# Side-chain replacements in a nanobody against a SnoaL-like domain

The target was a SnoaL-like domain from Candidatus Nitrosocosmicus franklandus. The site combined a helical face, neighbouring strands and loops, and a stretch near the C-terminus.

Target sequence: MARDYLSDNFSYVSPVNSFDNPESYLKYFERQYQIRGLTKLDFKKVFTEEKDVCILQEYDSQIMCFWIKVDDNEKINSIRAILDPRPFMQPK

Starting nanobody: QVQLVETGGGLVQPGGSLRLSCTASGFTFIPLETTWYRQAPGKQRELVAVIFANSGRTNYTDSVRGRFTISRDNTKNMVYLQMNSLKPEDTAVYYCNVNADDSWGQGTQVTVSS

A model of the two together, with the target as the first chain:
């Protein structure tokens, strides 16, 4: 189950969402999975060094980076999502 | 805090049309994606339509494709759902959502019946 991959103190942060527990993040992930099922992902590249994983993924014609940290029990402890905010700046 | 207000619901006969509006506020950036969901009594909330901010692409669940159109006006932070050729099975409370977040408005009731 996806919950088994997350630590109890798991957190997620992006420019637009944050979740401080695995249950809230998993509900968000389920909604994102449905939304992504309505569109196709163009590419994904993964970089790993020790307990850090960075995934580069195209989403809506923009590159997103997900920085994933793994703890000593091999569980995901945090995810930080990073993107260029300039296409999404509100008109003044 | 994200705040969402849905309007435009009502009672309409089969084959009729309605236009739903969503006012969204409380975010720093234009939402990455904006969606419409609906929930019929006794059922789970289901995804209806999505519009993506950067590309402007839209998509729809199969049951509404060709009948519903999602659109947005970013200068007014407004998202719309034009619903045509309405059927009784479209009866539900309609909710907008931004960034797949767990913040929800009260929704707007759409009832399609003769």
């Amino acid at each position: 189950m996806a919950r088994d991959y997350l630590s109890d103190n798991f957190s997620y942060v992006s420019p637009v969402n944050s979740f401080d527990n695995p249950e809230s993040y998993l509900k968000y992930f389920e909604r994102q999975y449905q939304i992504r099922g309505l569109t196709k992902l163009d590419f994904k590249k993964v970089f790993t060094e020790e307990k850090d994983v960075c995934i580069l993924q195209e989403y809506d014609s923009q590159i997103m980076c997900f920085w994933i940290k793994v703890d000593d029990n091999e569980k995901i402890n945090s995810i930080r999502a990073i993107l260029d905010p300039r296409p999404f700046m509100q008109p003044k | 805090q994200v705040q969402l207000v849905e309007t435009g619901g009502g009672l309409v006969q089969p084959g009729g049309s309605l236009r739903l509006s969503c006012t969204a506020s409380g975010f720093t950036f234009i939402p990455l994606e904006t969606t419409w969901y609906r929930q019929a009594p006794g059922k789970q909330r289901e995804l209806v339509a999505v519009i993506f901010a950067n590309s402007g692409r839209t998509n729809y669940t199969d049951s509404v494709r060709g009948r519903f159109t999602i659109s947005r006006d970013n200068t007014k932070n407004m998202v719309y759902l034009q619903m045509n050729s309405l059927k009784p099975e479209d009866t539900a409370v309609y909710y907008c959502n931004v960034n797949a977040d767990d913040s929800w408005g009260q929704g707007t009731q759409v009832t399609v019946s003769s």

Residues are numbered sequentially along each chain, without an antibody numbering scheme. All structures and binding effects here were computed, and only experiments could confirm them.

In the starting model, the binder's CDR1 lay across the target's Val16, Ile35 and Phe88, CDR2 gathered around its Asp60, and CDR3 met its Arg31. Each mutant was built from and compared with the best design so far, called the incumbent.

## 1. Asn54→Asp and Asp101→Glu

According to the prediction, this mutant bound far worse than the incumbent. In CDR2, Asn54 had hydrogen-bonded to the backbone of the target's Asp60 and Ser61, while Asp101 in CDR3 only grazed the target. The mutant could not be placed reliably. Trading an amide donor for a negative charge beside the target's Asp60 was a plausible cause, although neither replacement was tested alone.

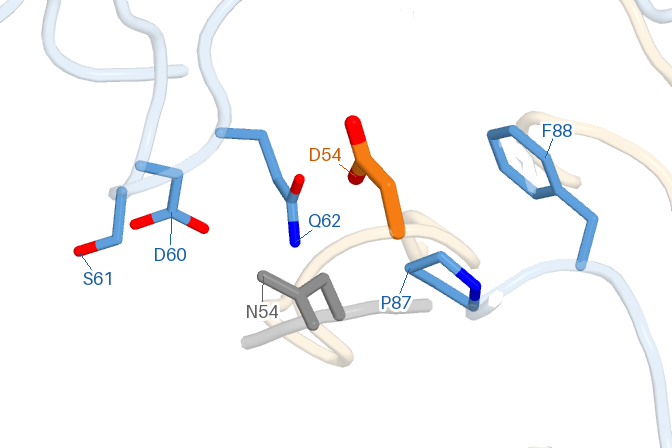
Asn54→Asp near the target's Asp60, Ser61 and Phe88, with the old side chain gray, the new one orange and target residues blue. Throughout, dashed lines are the polar contacts of just the one model drawn; the description keeps to bonds found in a majority of the models.

## 2. Phe29→Ile

After Phe29→Ile, the binder showed a predicted loss in affinity. The CDR1 ring had rested on the target's Pro85, Phe88 and Met89, but isoleucine found no lasting contact. The pose shifted, and the binder's Ile30 lost its backbone hydrogen bond to the target's Phe88. The shorter, branched side chain probably could not cover the same hydrophobic surface.

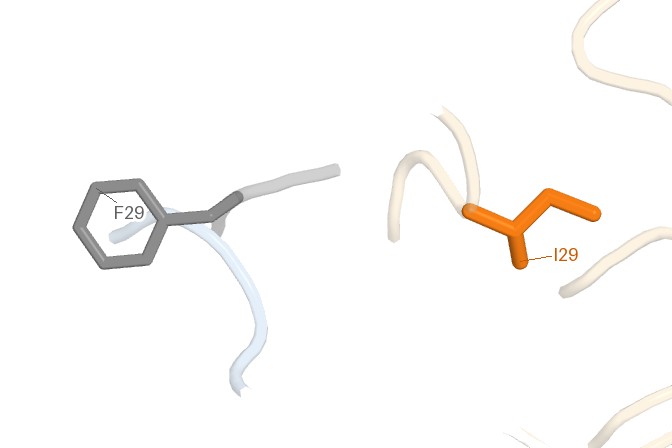
Phe29→Ile, with the old binder laid onto the new pose and no target residue close enough to draw.

## 3. Ala53→Tyr and Ser55→Thr

Together, Ala53→Tyr and Ser55→Thr seemed to enhance predicted affinity. Both CDR2 positions kept their hydrogen bonds to the target's Asp60, and threonine, with its extra methyl, also packed against it. Tyrosine retained contact with the target's Phe88, reached Lys92 and hydrogen-bonded to the Gln90 backbone. Nearby, the binder's Ile30 traded its contacts with the target's Phe88 and Gln90 for Pro15, Val16 and Pro85.

Adding surface while preserving the Asp60 bonds may have explained the gain, but the credit belonged to the pair. This mutant became the incumbent.

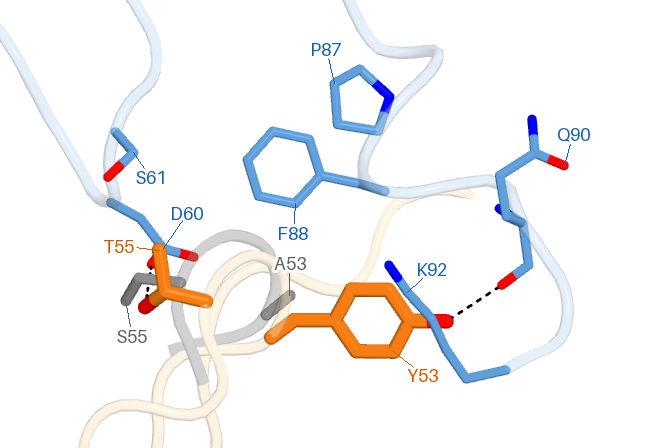
Ala53→Tyr and Ser55→Thr with the target's Asp60, Phe88, Gln90 and Lys92.

## 4. Glu33→Asp

Following Glu33→Asp, the binder was predicted to bind much more weakly. This CDR1 glutamate had hydrogen-bonded to the target's Gln32 and Tyr59 and leaned against its Ile35. Aspartate gave no dependable pose. Since it kept the charge but lacked one methylene, the position apparently needed reach.

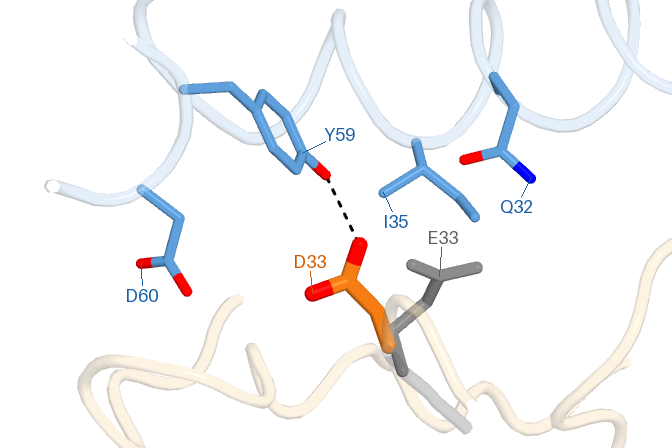
Glu33→Asp beside the target's Gln32, Ile35 and Tyr59.

## 5. Tyr53→Phe

Compared with the incumbent, Tyr53→Phe produced looser predicted binding. Phenylalanine still lay against the target's Phe88, but the hydrogen bond to Gln90, the contact with Lys92 and the backbone bond to Asp60 all disappeared. Only a hydroxyl had been removed, suggesting that it helped seat CDR2 in this design.

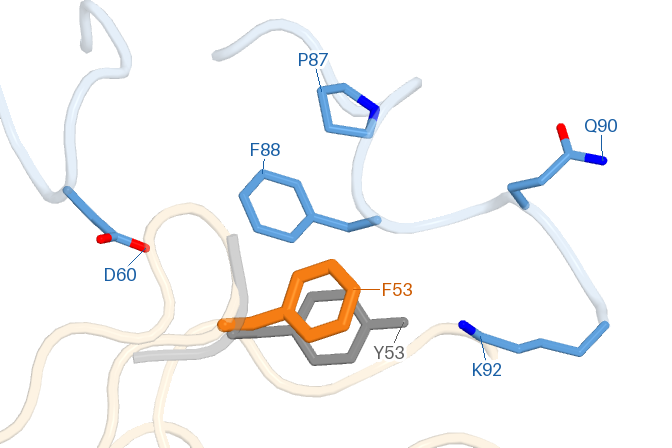
Tyr53→Phe with the target's Asp60, Phe88, Gln90 and Lys92.

## 6. Tyr53→Asp

When Tyr53→Asp was introduced, predicted binding declined sharply. No trustworthy pose remained. Aspartate removed the ring that had met the target's Phe88 and Lys92 and brought a negative charge near its Asp60. Small, neutral alanine had been accommodated here at the start, so the charge was a likelier cause than size alone.

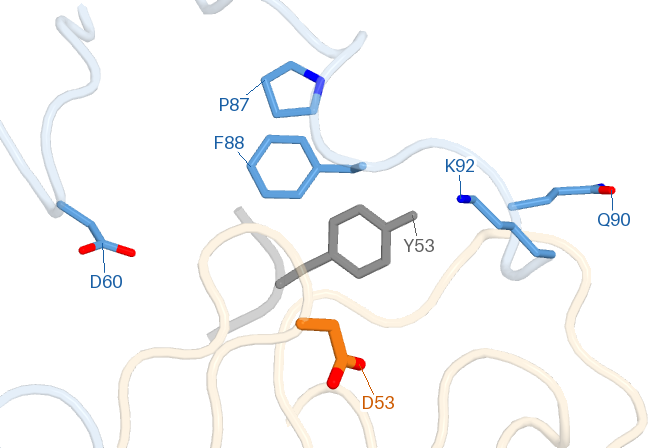
Tyr53→Asp near the target's Asp60, Phe88 and Lys92.

## 7. Pro31→Ile

The Pro31→Ile mutant was predicted to bind better than the incumbent. Proline in CDR1 had only brushed the target's Phe88, whereas isoleucine formed a backbone-to-backbone hydrogen bond with it and packed against Gln90. Proline has no backbone NH, so replacing it probably freed the loop to pair with this stretch of the target.

The backbones of the binder's Thr28 and Phe29 also bonded to the target's Gln90, while the binder's Tyr53 gave up Gln90 and Lys92. Ile31 joined Tyr53 and Thr55 in the new incumbent.

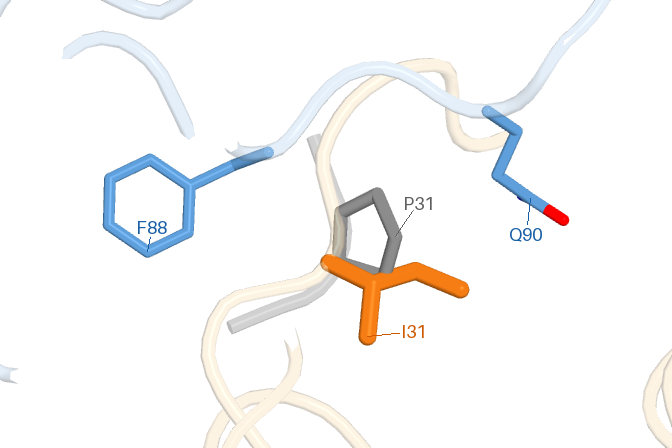
Pro31→Ile beside the target's Phe88 and Gln90.

## 8. Ile30→His

After Ile30→His, the binder showed a large loss in computed affinity. Isoleucine had nestled among the target's Pro15, Val16 and Pro85, but histidine lay against Gln90 instead. The binder's Thr28 and Phe29 lost their backbone bonds to that glutamine. A polar ring apparently suited the hydrophobic patch poorly, unsettling the surrounding part of CDR1.

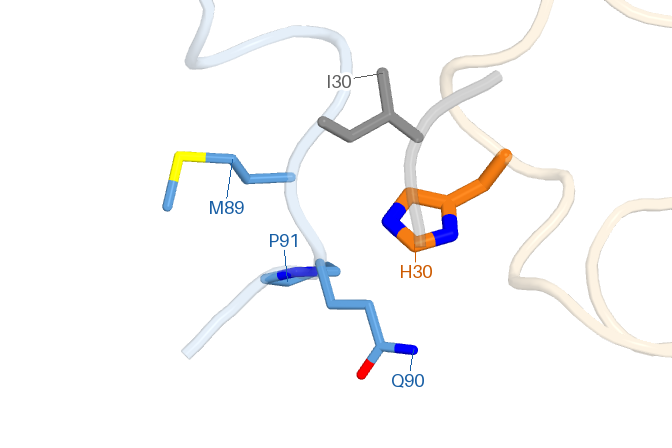
Ile30→His near the target's Met89, Gln90 and Pro91, with the old binder laid onto the new pose.

## 9. Tyr53→Phe and Ala100→Thr

Tyr53→Phe with Ala100→Thr seemed to diminish predicted affinity greatly. Phe53 kept the backbone bond to the target's Asp60 and the contact with Phe88, but exchanged Met89 for Pro87. In CDR3, threonine hydrogen-bonded to the target's Gln32 but lost alanine's packing against Tyr28 and Gln32. The binder's Asp102 also stopped packing against the target's Arg31.

A branched side chain may have fitted poorly against the helix. However, Tyr53→Phe had been unfavorable in an earlier incumbent, so the loss could not be assigned to threonine.

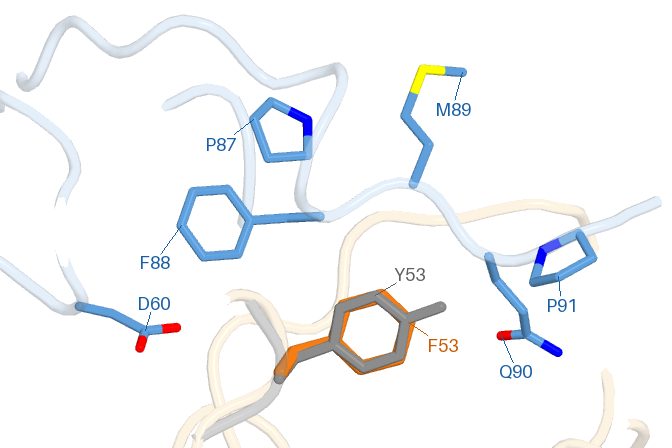
Tyr53→Phe with the target's Asp60, Pro87, Phe88 and Met89.

## 10. Leu32→Gln

Following Leu32→Gln, the binder was expected to bind far more weakly. This CDR1 leucine had sat among the target's Val16, Tyr59, Met64 and Phe88, and the mutant had no convincing pose. Glutamine is similar in size, but its amide would probably have given up water without finding enough hydrogen-bond partners in that largely nonpolar pocket.

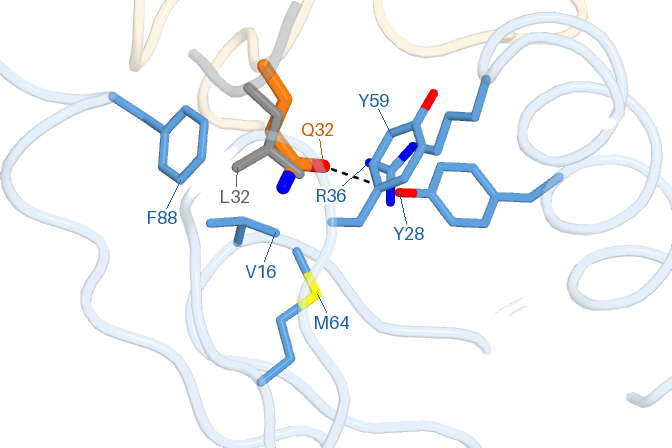
Leu32→Gln among the target's Val16, Tyr59, Met64 and Phe88.

## 11. Phe52→Tyr

Phe52→Tyr produced much looser predicted binding than the incumbent. The CDR2 phenylalanine had fitted against the target's Ile35, Thr39, Tyr59 and Asp60. With tyrosine, the placement of the binder became uncertain, leaving no contacts to explain the result. The added hydroxyl may have lacked room or a suitable partner.

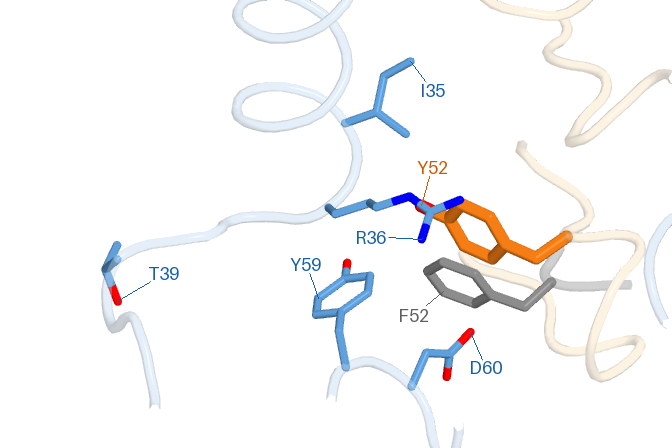
Phe52→Tyr beside the target's Ile35, Thr39, Tyr59 and Asp60.

## 12. Thr55→Ala

When Thr55→Ala was introduced, modelled binding fell steeply. Threonine had held the target's Asp60 through both backbone and side chain, whereas alanine made no consistent contact. The binder's Arg57 formed a salt bridge with that aspartate, and its Glu33 left the target's Tyr59 for Arg36. These new charge pairs apparently could not make up for the hydroxyl that both serine and threonine had supplied.

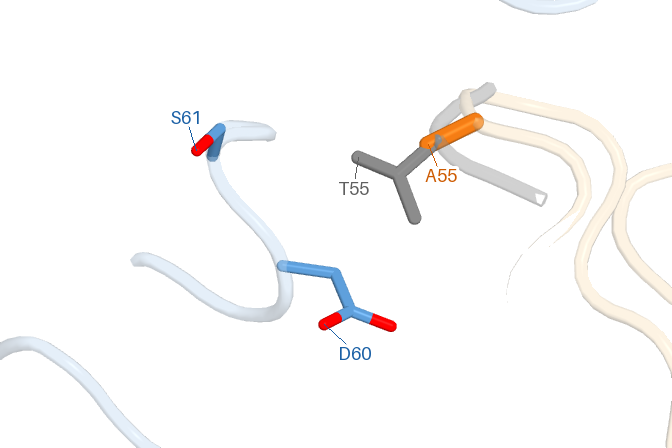
Thr55→Ala near the target's Asp60 and Ser61.

## 13. Glu33→Lys and Val50→Ser

According to the prediction, this mutant bound far worse than the incumbent. Its pose could not be established. Lysine reversed the charge of the CDR1 residue that had bonded to the target's Gln32 and Tyr59, near the positive Arg36. Serine made polar a CDR2 position that had rested on the target's Leu38. Either replacement could have been responsible.

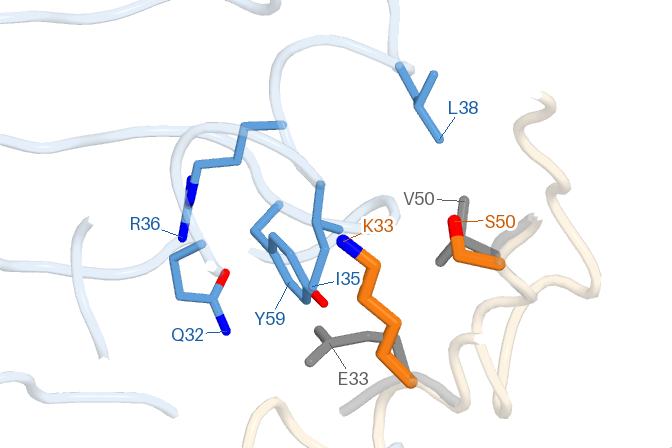
Glu33→Lys and Val50→Ser near the target's Gln32, Arg36, Leu38 and Tyr59, with the mutant laid onto the earlier design's pose.

## 14. Asn99→Ile and Asp101→Tyr

After these replacements, the binder showed a large predicted loss in affinity. Both original CDR3 residues had made only glancing contact. Ile99 now packed against the target's Arg31, Gln32 and Ile35, Tyr101 bonded to the backbone of its Val16, and both made backbone bonds to Arg31.

Meanwhile, the binder's Thr28 and Phe29 lost their bonds to the target's Gln90, and its Ile30 left the target's Val16. The bulkier pair may have won local contacts at the expense of CDR1.

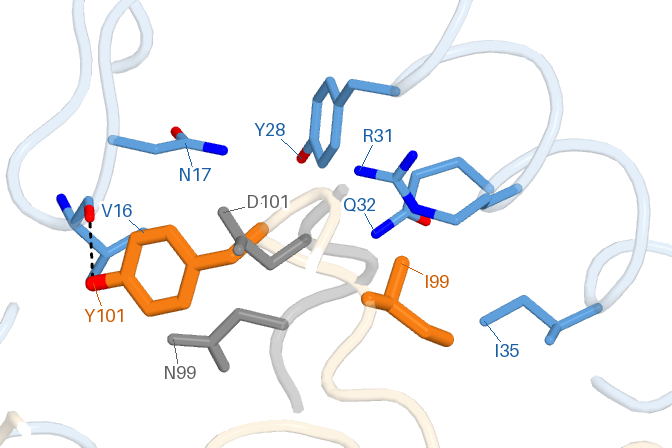
Asn99→Ile and Asp101→Tyr with the target's Val16, Arg31, Gln32 and Ile35.

## 15. Leu32→Ile and Thr55→Val

Leu32→Ile with Thr55→Val seemed to reduce computed affinity severely. Ile32 still touched the target's Val16 and Phe88 but no longer reached Tyr59 or Met64. Val55, shaped like threonine but lacking its hydroxyl, packed against the target's Asp60 without hydrogen bonding. The pose moved, and CDR1 lost its backbone bonds to the target's Phe88 and Gln90. Both replacements looked conservative, yet each removed specific contacts, and their effects could not be separated.

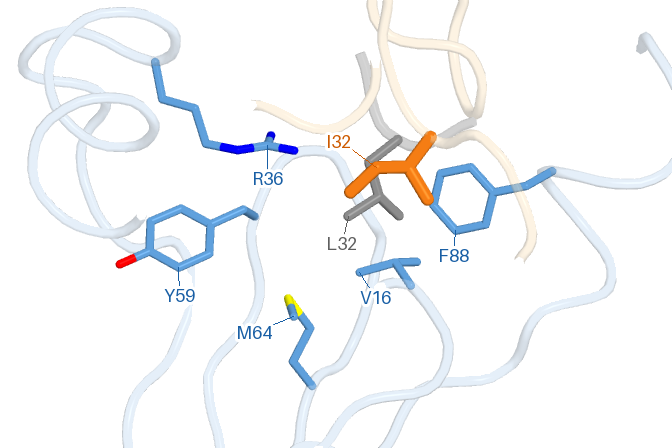
Leu32→Ile among the target's Val16, Tyr59, Met64 and Phe88.

## 16. Thr35→Leu and Phe52→Asn

Following Thr35→Leu and Phe52→Asn, the binder was predicted to bind much more weakly. No reliable pose emerged. Both original residues, in CDR1 and CDR2 respectively, had touched the target's Ile35. Leucine may have crowded it, while asparagine removed the broad nonpolar face that had also met the target's Thr39, Tyr59 and Asp60. The pairing left the cause unresolved.

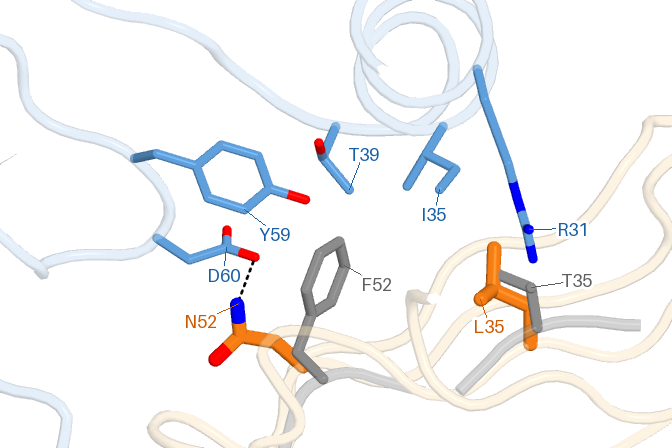
Thr35→Leu and Phe52→Asn near the target's Ile35, Thr39, Tyr59 and Asp60.

## What the predictions favored

The best design was mutant 7, carrying Pro31→Ile, Ala53→Tyr and Ser55→Thr. It was predicted to bind far better than the starting nanobody, with a confidently modelled interface.

Final sequence: QVQLVETGGGLVQPGGSLRLSCTASGFTFIILETTWYRQAPGKQRELVAVIFYNTGRTNYTDSVRGRFTISRDNTKNMVYLQMNSLKPEDTAVYYCNVNADDSWGQGTQVTVSS

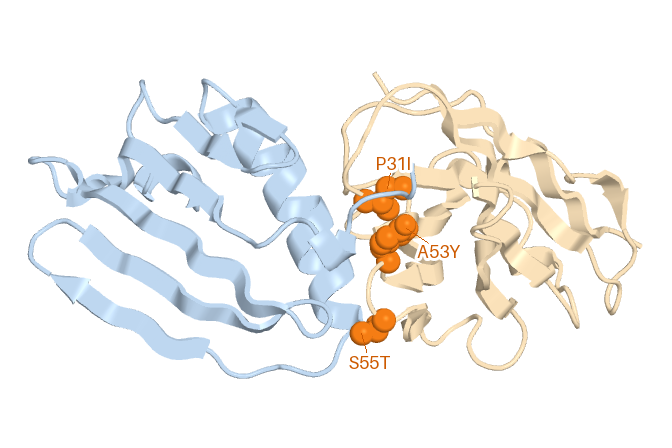
The whole final complex, with the target pale blue, the binder pale orange and side chains that differ from the start as orange spheres.

In CDR1, the predictions favored a backbone able to pair with the target's Phe88 and Gln90, with isoleucine over proline at binder position 31. Ile30 and Leu32 supplied aliphatic side chains for the hydrophobic surface around the target's Val16, and Glu33 had the length to reach the target's Gln32 and Tyr59. Phenylalanine was preferred to isoleucine at binder position 29, though this was tested only in the starting design.

In CDR2, they favored a plain aromatic ring at position 52, tyrosine at 53, and neutral hydrogen-bond donors facing the target's Asp60: an amide at 54 and a hydroxyl at 55. The model also retained the binder's Leu47 and Val50 against the target's Leu38, a small Ala100 against the helix, and a salt bridge from the binder's Asp102 to the target's Arg31, although none was tested alone.

The predictions argued against polar groups at binder positions 30, 32 and 52, a shorter side chain at 33, loss of the hydroxyl at 53 or 55, and new negative charge near the target's Asp60. Less directly, they also discouraged extra CDR3 bulk that came at the cost of CDR1's contacts.